# Designing a minibinder for a YhcH/YjgK/YiaL family protein

The target is a YhcH/YjgK/YiaL family protein from Opitutaceae, possibly just one domain of it. The site is mostly loops, with a short piece of strand near the N-terminus.

Target sequence: MIHGNLDTISDLNYFGLGEHFKIAFRYLHELRKSRAHVCGKTSILGDKVWVNGISKNGCPKTGEMEFEYHKRYADVHWCMAGEEIIAWNPNADGMTPSGAFETSKDCGMLRGAVSNVVHLKGDCFVILFPGEPHAPLIGEGLITKVCVKVEMDAQ

Starting binder, 68 residues: SAERRRRIRDLRIAIRNTRIFIAYLQRQYRLAARGPGGIAEGERRYGRRIRELKRAVREYEREVARLQ

Modelled complex:
């Protein structure tokens, strides 16, 4: 997991992650400037980089929650308006699968305790790599956010 | 100067993020190495990238030292 701020992104500090992440950050910089409304799924670079825009009320944090994880795409989460909490874990250790992994959606579900959280507001973002379980959209009010999906090398 | 301080900040962010990504790739290497192709598969898929990123971190660290 990488926690960062769009104000501190430069040509240097994220290019080690590869070309698809560079494209994702250019998109986020342009979106921050335009303040465009993003609703639903939109391609940025074919199926390699794409974005999902969501606007809805947050849910409460509980002692145990359902977490999602991915195998093909990394997530870049940015809360454009409101405040979002994302629960996350570095791996699935101690978590219980909640059904089969859905390859067509690149998504699996796990149930487990909330141990780690990240707070997103303003220009803060988080990168979650494949295999890092997370429960997004925790909060007390309306959350308007994007999640940029970035295909990891060699699928 | 303000420019120098921004450069040092950006290099330190790059070092931190690159180390986190190296750790992710090392995990992927180990997972591949436990599979049918063994260590050779881990090396084929991830070895060069890990070495390149480790070299980049050393270069960033040297630049921070020069600017301080």
């Amino acid at each position: 997991m990488i926690h960062g701020n769009l104000d501190t992104i430069s040509d240097l500090n994220y290019f080690g992650l590869g070309e698809h992440f560079k494209i994702a950050f250019r998109y986020l910089h342009e979106l921050r400037k335009s303040r465009a409304h993003v609703c639903g799924k939109t391609s940025i670079l074919g199926d390699k980089v794409w974005v999902n825009g969501i606007s809805k009320n947050g849910c409460p944090k509980t002692g145990e929650m359902e977490f999602e994880y991915h195998k093909r795409y990394a997530d870049v989460h940015w809360c454009m308006a409101g405040e979002e909490i994302i629960a996350w874990n570095p791996n699935a250790d101690g978590m219980t699968p909640s059904g089969a992994f859905e390859t067509s959606k690149d998504c699996g579900m796990l149930r487990g305790a909330v141990s780690n959280v990240v707070h997103l507001k303003g220009d803060c973002f988080v990168i979650l790599f494949p295999g890092e379980p997370h429960a997004p959209l925790i909060g007390e009010g309306l959350i308007t956010k994007v999640c940029v999906k970035v295909e990891m090398d060699a699928q | 100067s303000a420019e120098r301080r921004r450069r040092i900040r950006d290099l330190r962010i790059a070092i931190r993020n690159t180390r986190i990504f190296i750790a992710y790739l090392q995990r992927q290497y180990r997972l591949a190495a436990r599979g049918p192709g063994g260590i050779a598969e881990g090396e084929r898929r991830y070895g060069r990238r890990i070495r390149e990123l480790k070299r980049a971190v050393r270069e960033y660290e040297r630049e921070v030292a020069r600017l301080q």

The binder's first helix lies along target I2, H3 and L12 to L17, and reaches a nonpolar patch at target F129, P130 and M152. Its second helix meets target L12 and G16. All structures and binding effects here are predicted by computation, and none is measured.

Each round edits the parent sequence, meaning the leading design at that point. Residues belong to the binder unless marked as the target's.

## Round 1: R16W and Y24V

What happens when the first helix gains a ring at 16 and loses one at 24?

Result: The variant underperforms in silico, so the parent sequence stays. W16 loses arginine's hydrogen bond to the target H3 backbone. Y24 covers target F129, P130 and M152, whereas V24 reaches only F129, probably because valine is too short. Either edit could contribute.

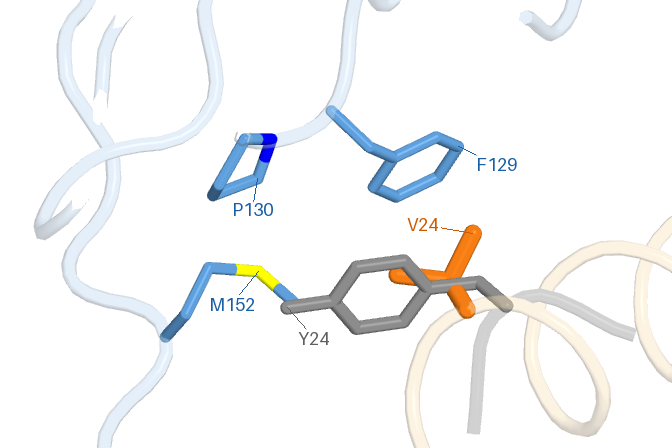
Y24V beside target F129, P130 and M152, with the old side chain gray, the new one orange and target residues blue. Dashes in these pictures mark polar contacts in a single prediction; the text follows the consensus of the predictions, so the two can differ.

## Round 2: Y24L and R27D

How does leucine fare at 24, with an acid one turn along?

Result: It underperforms heavily in silico and is discarded. Like valine, L24 retains only target F129. D27 gives up arginine's hydrogen bond to the target P130 backbone, and its negative charge may sit poorly near target E132.

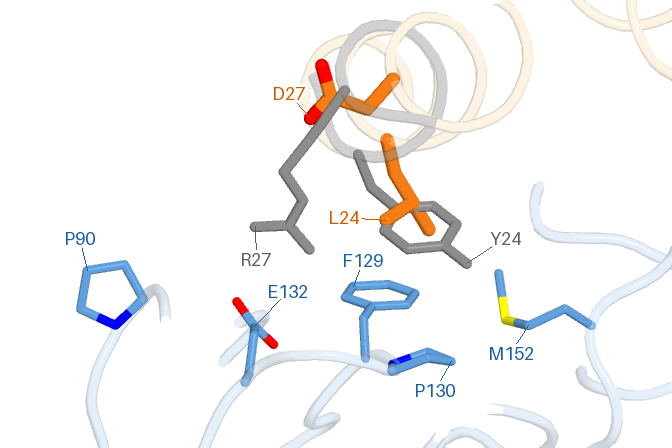
Y24L and R27D near target P90, F129, P130, E132 and M152.

## Round 3: R27F and R49Y

What follows when an arginine on each helix turns aromatic?

Result: In silico, this pair underperforms by a wide margin and is dropped. F27 finds no lasting partner. Y49 exchanges a hydrogen bond to the target G16 backbone for one to target L17, and touches target Q155. R16 loses its bond to target H3 and F21 leaves target G16, so the cause may be spread across the interface.

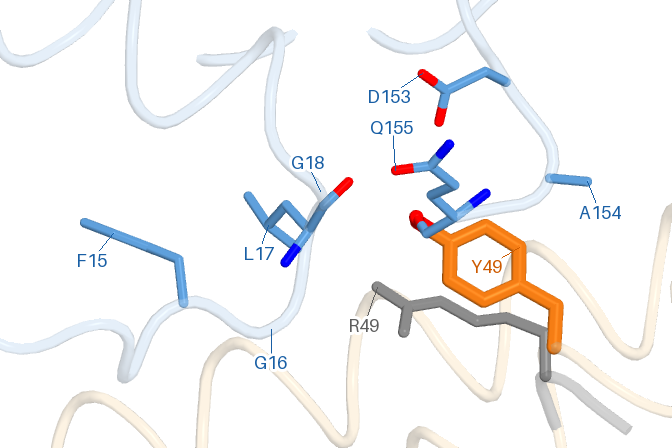
R49Y near target F15 to G18 and D153 to Q155.

## Round 4: F21W and Y24L

What does a larger ring at 21 do alongside leucine at 24?

Result: The design underperforms severely in silico and is set aside. It cannot be placed reliably on the target, so its contacts are unknown. In the parent sequence, F21 nestles among target G16, L17, F129 and M152. Tryptophan may crowd that space, but Y24L also accompanies the large decline in round 2.

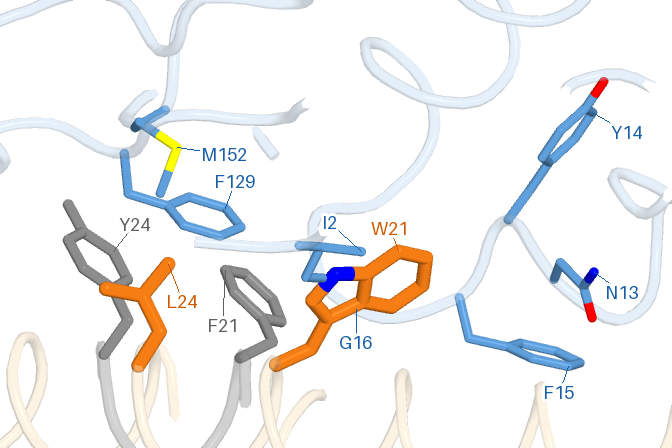
F21W and Y24L with target I2, N13 to G16, F129 and M152.

## Round 5: D10P and F21Y

How does the first helix respond to a proline and an added hydroxyl?

Result: This variant underperforms in silico, leaving the parent sequence in place. Y21 keeps phenylalanine's partners except target G16. D10 only grazes the target, yet the binder shifts, and L11, I13 and A14 lose their hold on target L12 and N13. Proline lacks a backbone NH and may distort this stretch of helix.

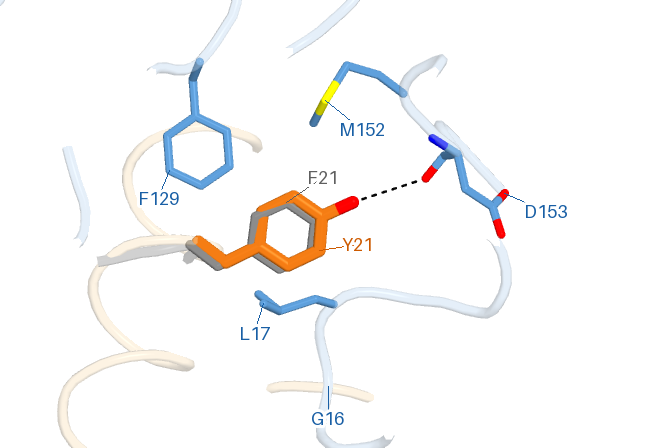
F21Y among target G16, L17, F129, M152 and D153.

## Round 6: R9N and R27Y

What comes of replacing two arginines with neutral polar residues?

Result: The variant matches the parent sequence in silico and is not adopted. Neither residue at 9 holds the target. Y27 trades the bond to target P130 for contact with target N91 and a hydrogen bond to target D93. Y24 picks up a backbone bond to target P130 but leaves target M152, so gains and losses may cancel.

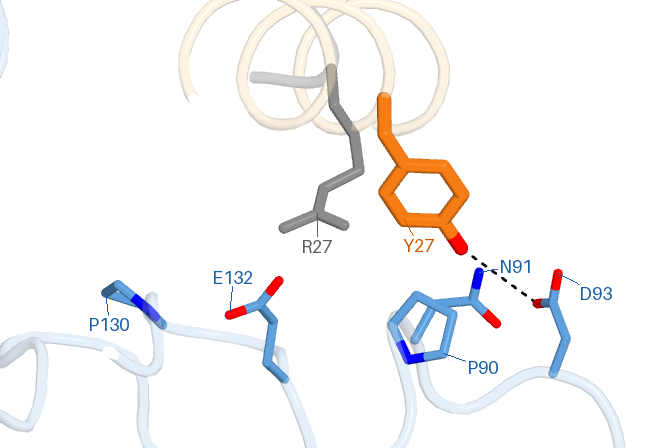
R27Y near target P90, N91, D93, P130 and E132.

## Round 7: R27Q and L53E

What is the effect of an amide at 27 and an acid on the second helix?

Result: Performance in silico is about level, and the parent sequence remains. Q27 drops the bond to target P130, and E53 only brushes target G16, where leucine rests. F21 and R49 lose contacts too. These losses do not explain the even outcome.

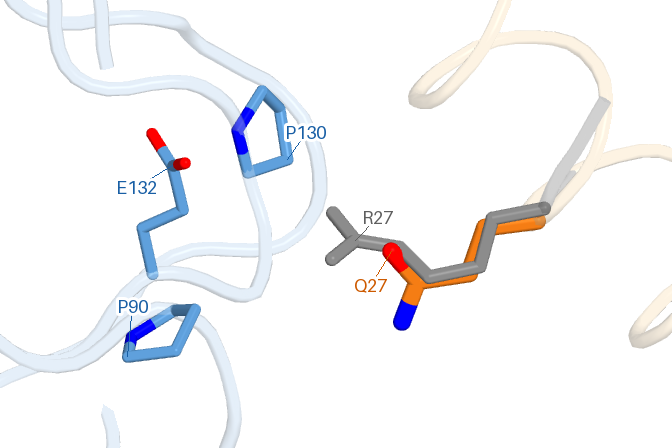
R27Q near target P90, P130 and E132.

## Round 8: I13S and R27K

How do a small polar residue at 13 and lysine at 27 compare?

Result: They hold even in silico and are not kept. S13 has less contact with target N13 than isoleucine, and K27 skims target P90 and N91 instead of bonding to P130. R16's bond to target H3 also disappears, suggesting that neither arginine bond is essential.

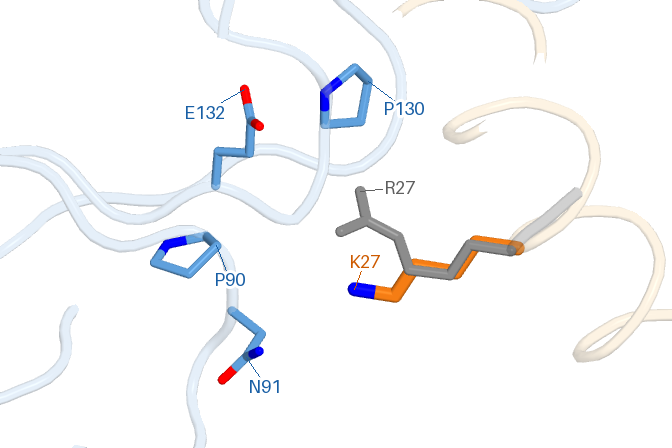
R27K near target P90, N91, P130 and E132.

## Round 9: L11V and I13Y

What happens when 11 shrinks and 13 grows?

Result: Little changes in silico, so the parent sequence stands. V11 no longer reaches target L12. Y13 leaves target N13 to lie against target F15 and hydrogen-bond to the target H3 backbone, which may offset that loss.

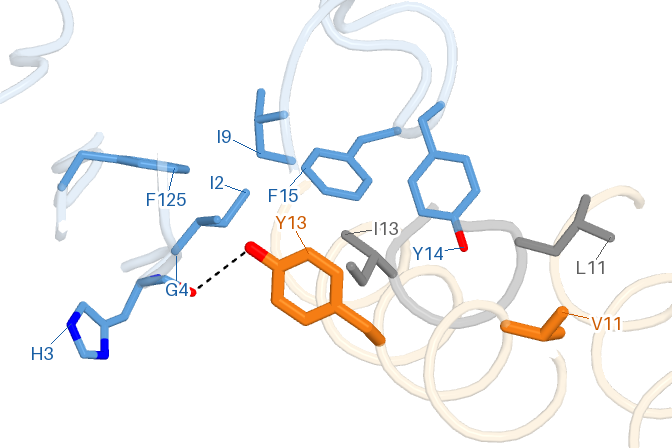
I13Y and L11V with target I2, H3, G4, I9, Y14, F15 and F125.

## Round 10: Y24W and I39V

What do tryptophan at 24 and a smaller side chain at 39 bring?

Result: The variant outperforms in silico and becomes the parent sequence, carrying both edits forward. W24 keeps target F129, P130 and M152 and adds a hydrogen bond to the P130 backbone. Its indole offers both a broad nonpolar face and an NH donor. R49 also gains contact with target Q155. Position 39 has no stable contact either way, making Y24W the likelier cause, though it is not tested alone.

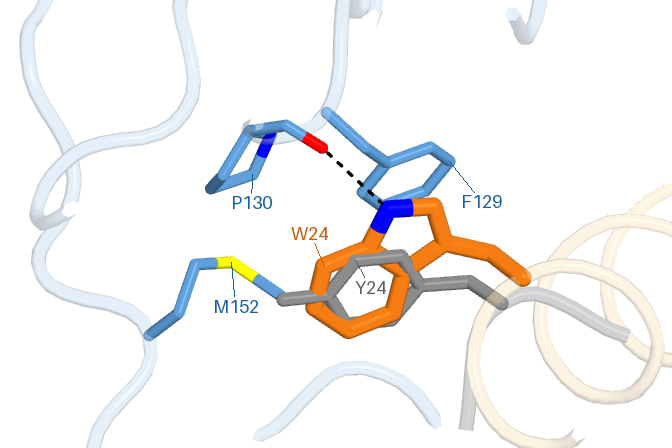
Y24W against target F129, P130 and M152.

## Round 11: F21Y and L53T

How does tyrosine at 21 fare when paired with threonine at 53?

Result: The pair performs on a par with the new parent sequence in silico and is not retained. Both positions loosen their contact with target G16, but Y21 still meets target L17, F129 and M152. This tolerance points toward proline as the main problem in round 5.

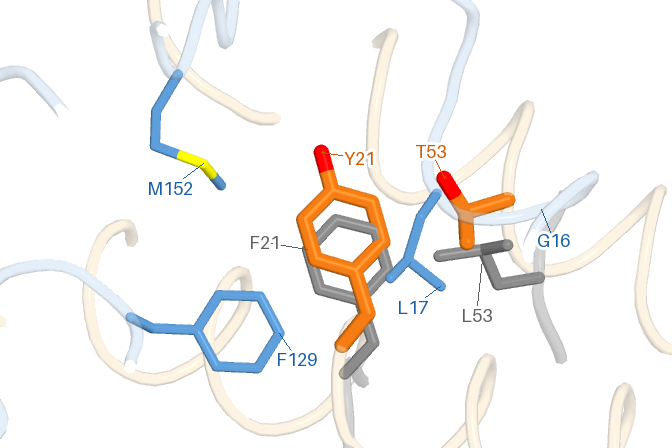
F21Y and L53T near target G16, L17, F129 and M152.

## Round 12: R49Y and L53S

What follows from putting two hydroxyl-bearing residues on the second helix?

Result: In silico the design underperforms, and it is dropped. Y49 leaves target G16 and Q155 for target D153 and A154, bonding to the D153 backbone. S53 replaces leucine's nonpolar contact with a backbone bond to target G16, while A14 loses target L12. Both variants containing R49Y decline, hinting that flexible arginine fits better, although neither isolates the edit.

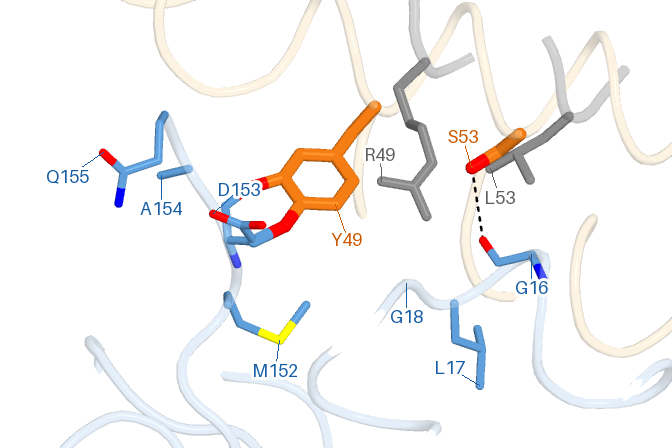
R49Y and L53S near target G16 to G18 and M152 to Q155.

## Round 13: R7G and R9K

What happens when two arginines near the binder's N-terminus change?

Result: The outcome in silico is essentially unchanged, as is the parent sequence. R7 and R9 merely brush target L12 and T8, respectively, and their replacements make no lasting contact. Both positions appear peripheral.

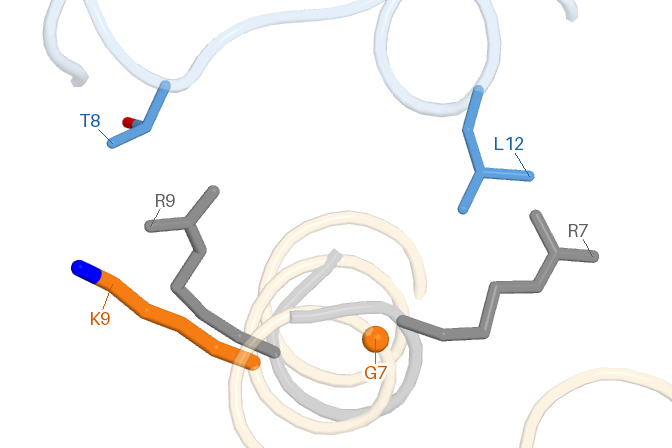
R9K and R7G near target T8 and L12.

## Round 14: F21Y and W24F

How does the interface respond to different rings at both 21 and 24?

Result: This combination underperforms in silico and is rejected. Y21 leaves target G16 but adds a backbone bond to target L17. F24 still covers target F129, P130 and M152, yet cannot donate tryptophan's hydrogen bond. Since round 11 tolerates F21Y, the smaller ring and missing donor at 24 are the likelier explanation.

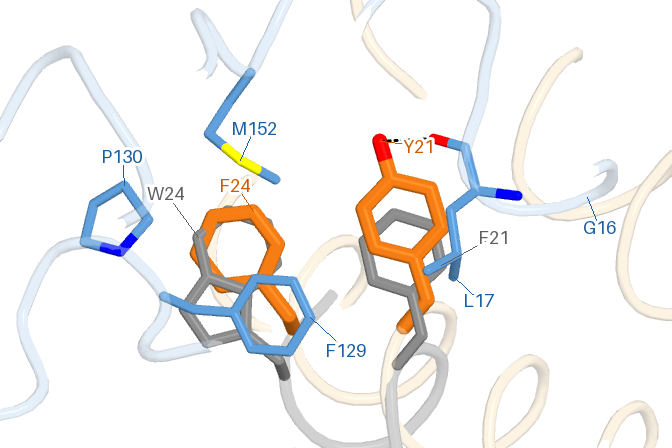
F21Y and W24F among target G16, L17, F129, P130 and M152.

## Round 15: A14I and R16Y

What do a branched residue at 14 and a ring at 16 do?

Result: The variant roughly ties in silico, and the parent sequence is kept. I14 leans on target N13, giving up alanine's contact with target L12 and its backbone hydrogen bond to N13. Y16 loses the bond to target H3. L11 and Y60 leave target L12, while N17 gains target F15, perhaps in compensation.

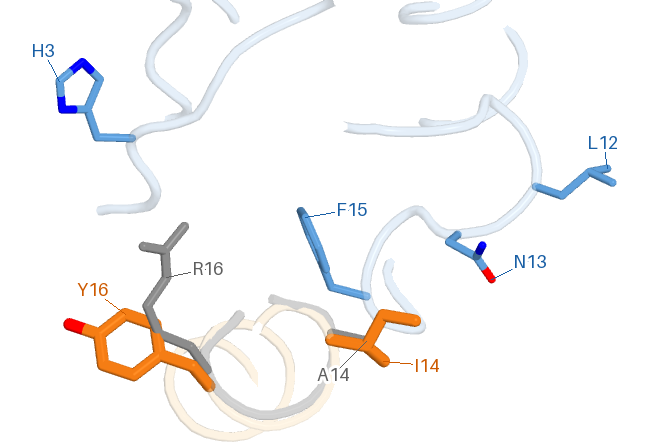
A14I and R16Y near target H3, L12, N13 and F15.

## Round 16: R9T and L11I

What is the effect of branching close to the backbone at 9 and 11?

Result: No clear difference emerges in silico, so neither edit carries forward. T9 loses a faint contact with target T8, and I11 sits more loosely against target L12 than leucine. As in round 9, weakening this contact seems tolerable.

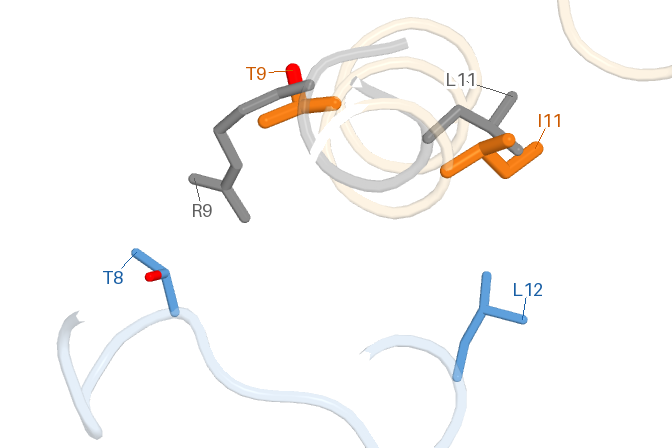
L11I and R9T near target T8 and L12.

## Round 17: T18L and Y60F

What happens when a position on each helix becomes more hydrophobic?

Result: The design outperforms in silico, and both edits enter the parent sequence. T18 has no stable partner, whereas L18 rests against target F15. F60 keeps tyrosine's contact with target L12 and also reaches F15. D10, A14 and N17 gain contacts with target N13. Enclosing the target's F15 ring between nonpolar side chains plausibly explains the gain, but the edits' shares cannot be separated.

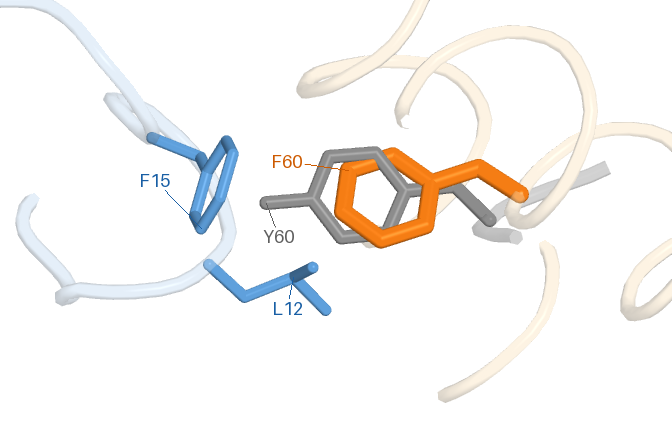
Y60F beside target L12 and F15.

## Round 18: A14F and W24V

What follows when 14 gains a ring and 24 loses one?

Result: The variant underperforms sharply in silico and is discarded. F14 keeps alanine's partners, target L12 and N13, but D10, L11 and I13 lose theirs, possibly through crowding. V24 retains only target F129, losing the broad coverage and hydrogen bond of W24. A new salt bridge from R45 to target D153 does not rescue the design.

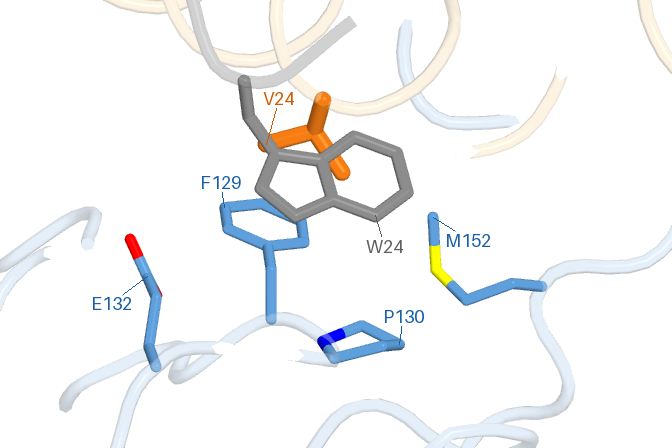
W24V near target F129, P130, E132 and M152.

## The final design

The best design comes from round 17 and carries T18L, Y24W, I39V and Y60F. It far outperforms the starting binder in silico, with a confidently predicted interface.

Final sequence: SAERRRRIRDLRIAIRNLRIFIAWLQRQYRLAARGPGGVAEGERRYGRRIRELKRAVREFEREVARLQ

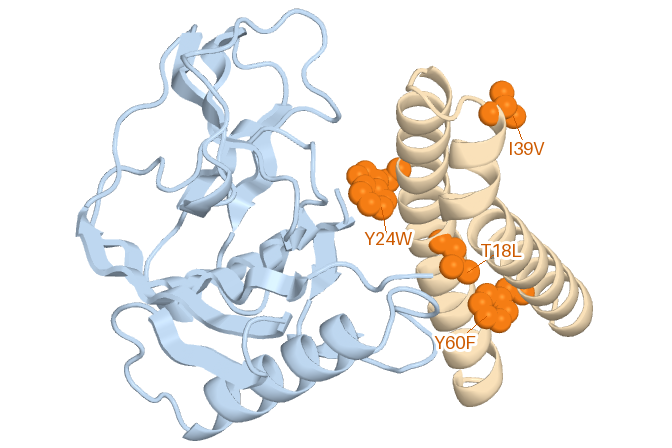
The final complex, with the target pale blue, the binder pale orange and side chains that differ from the start as orange spheres.

## What this target wants from a binder

The predictions favor covering two nonpolar areas. Around target F129, P130 and M152, they favor tryptophan at 24, which also bonds to the P130 backbone, beside phenylalanine or possibly tyrosine at 21. Around target L12 and F15, they favor L18 and F60 together, with A56 also touching F15.

N17 and I20 contact target I2, and R49 bonds to the target G16 backbone, though none is tested alone. R27 ends in a salt bridge with target D93, but earlier rounds tolerate tyrosine, glutamine or lysine there. Positions 7, 9, 11, 13 and 53 also appear permissive.

The predictions most consistently disfavor valine or leucine at 24, followed by tyrosine at 49. Proline at 10, phenylalanine at 14, tryptophan at 21 and aspartate or phenylalanine at 27 also warrant caution, although each appears only once, alongside another edit.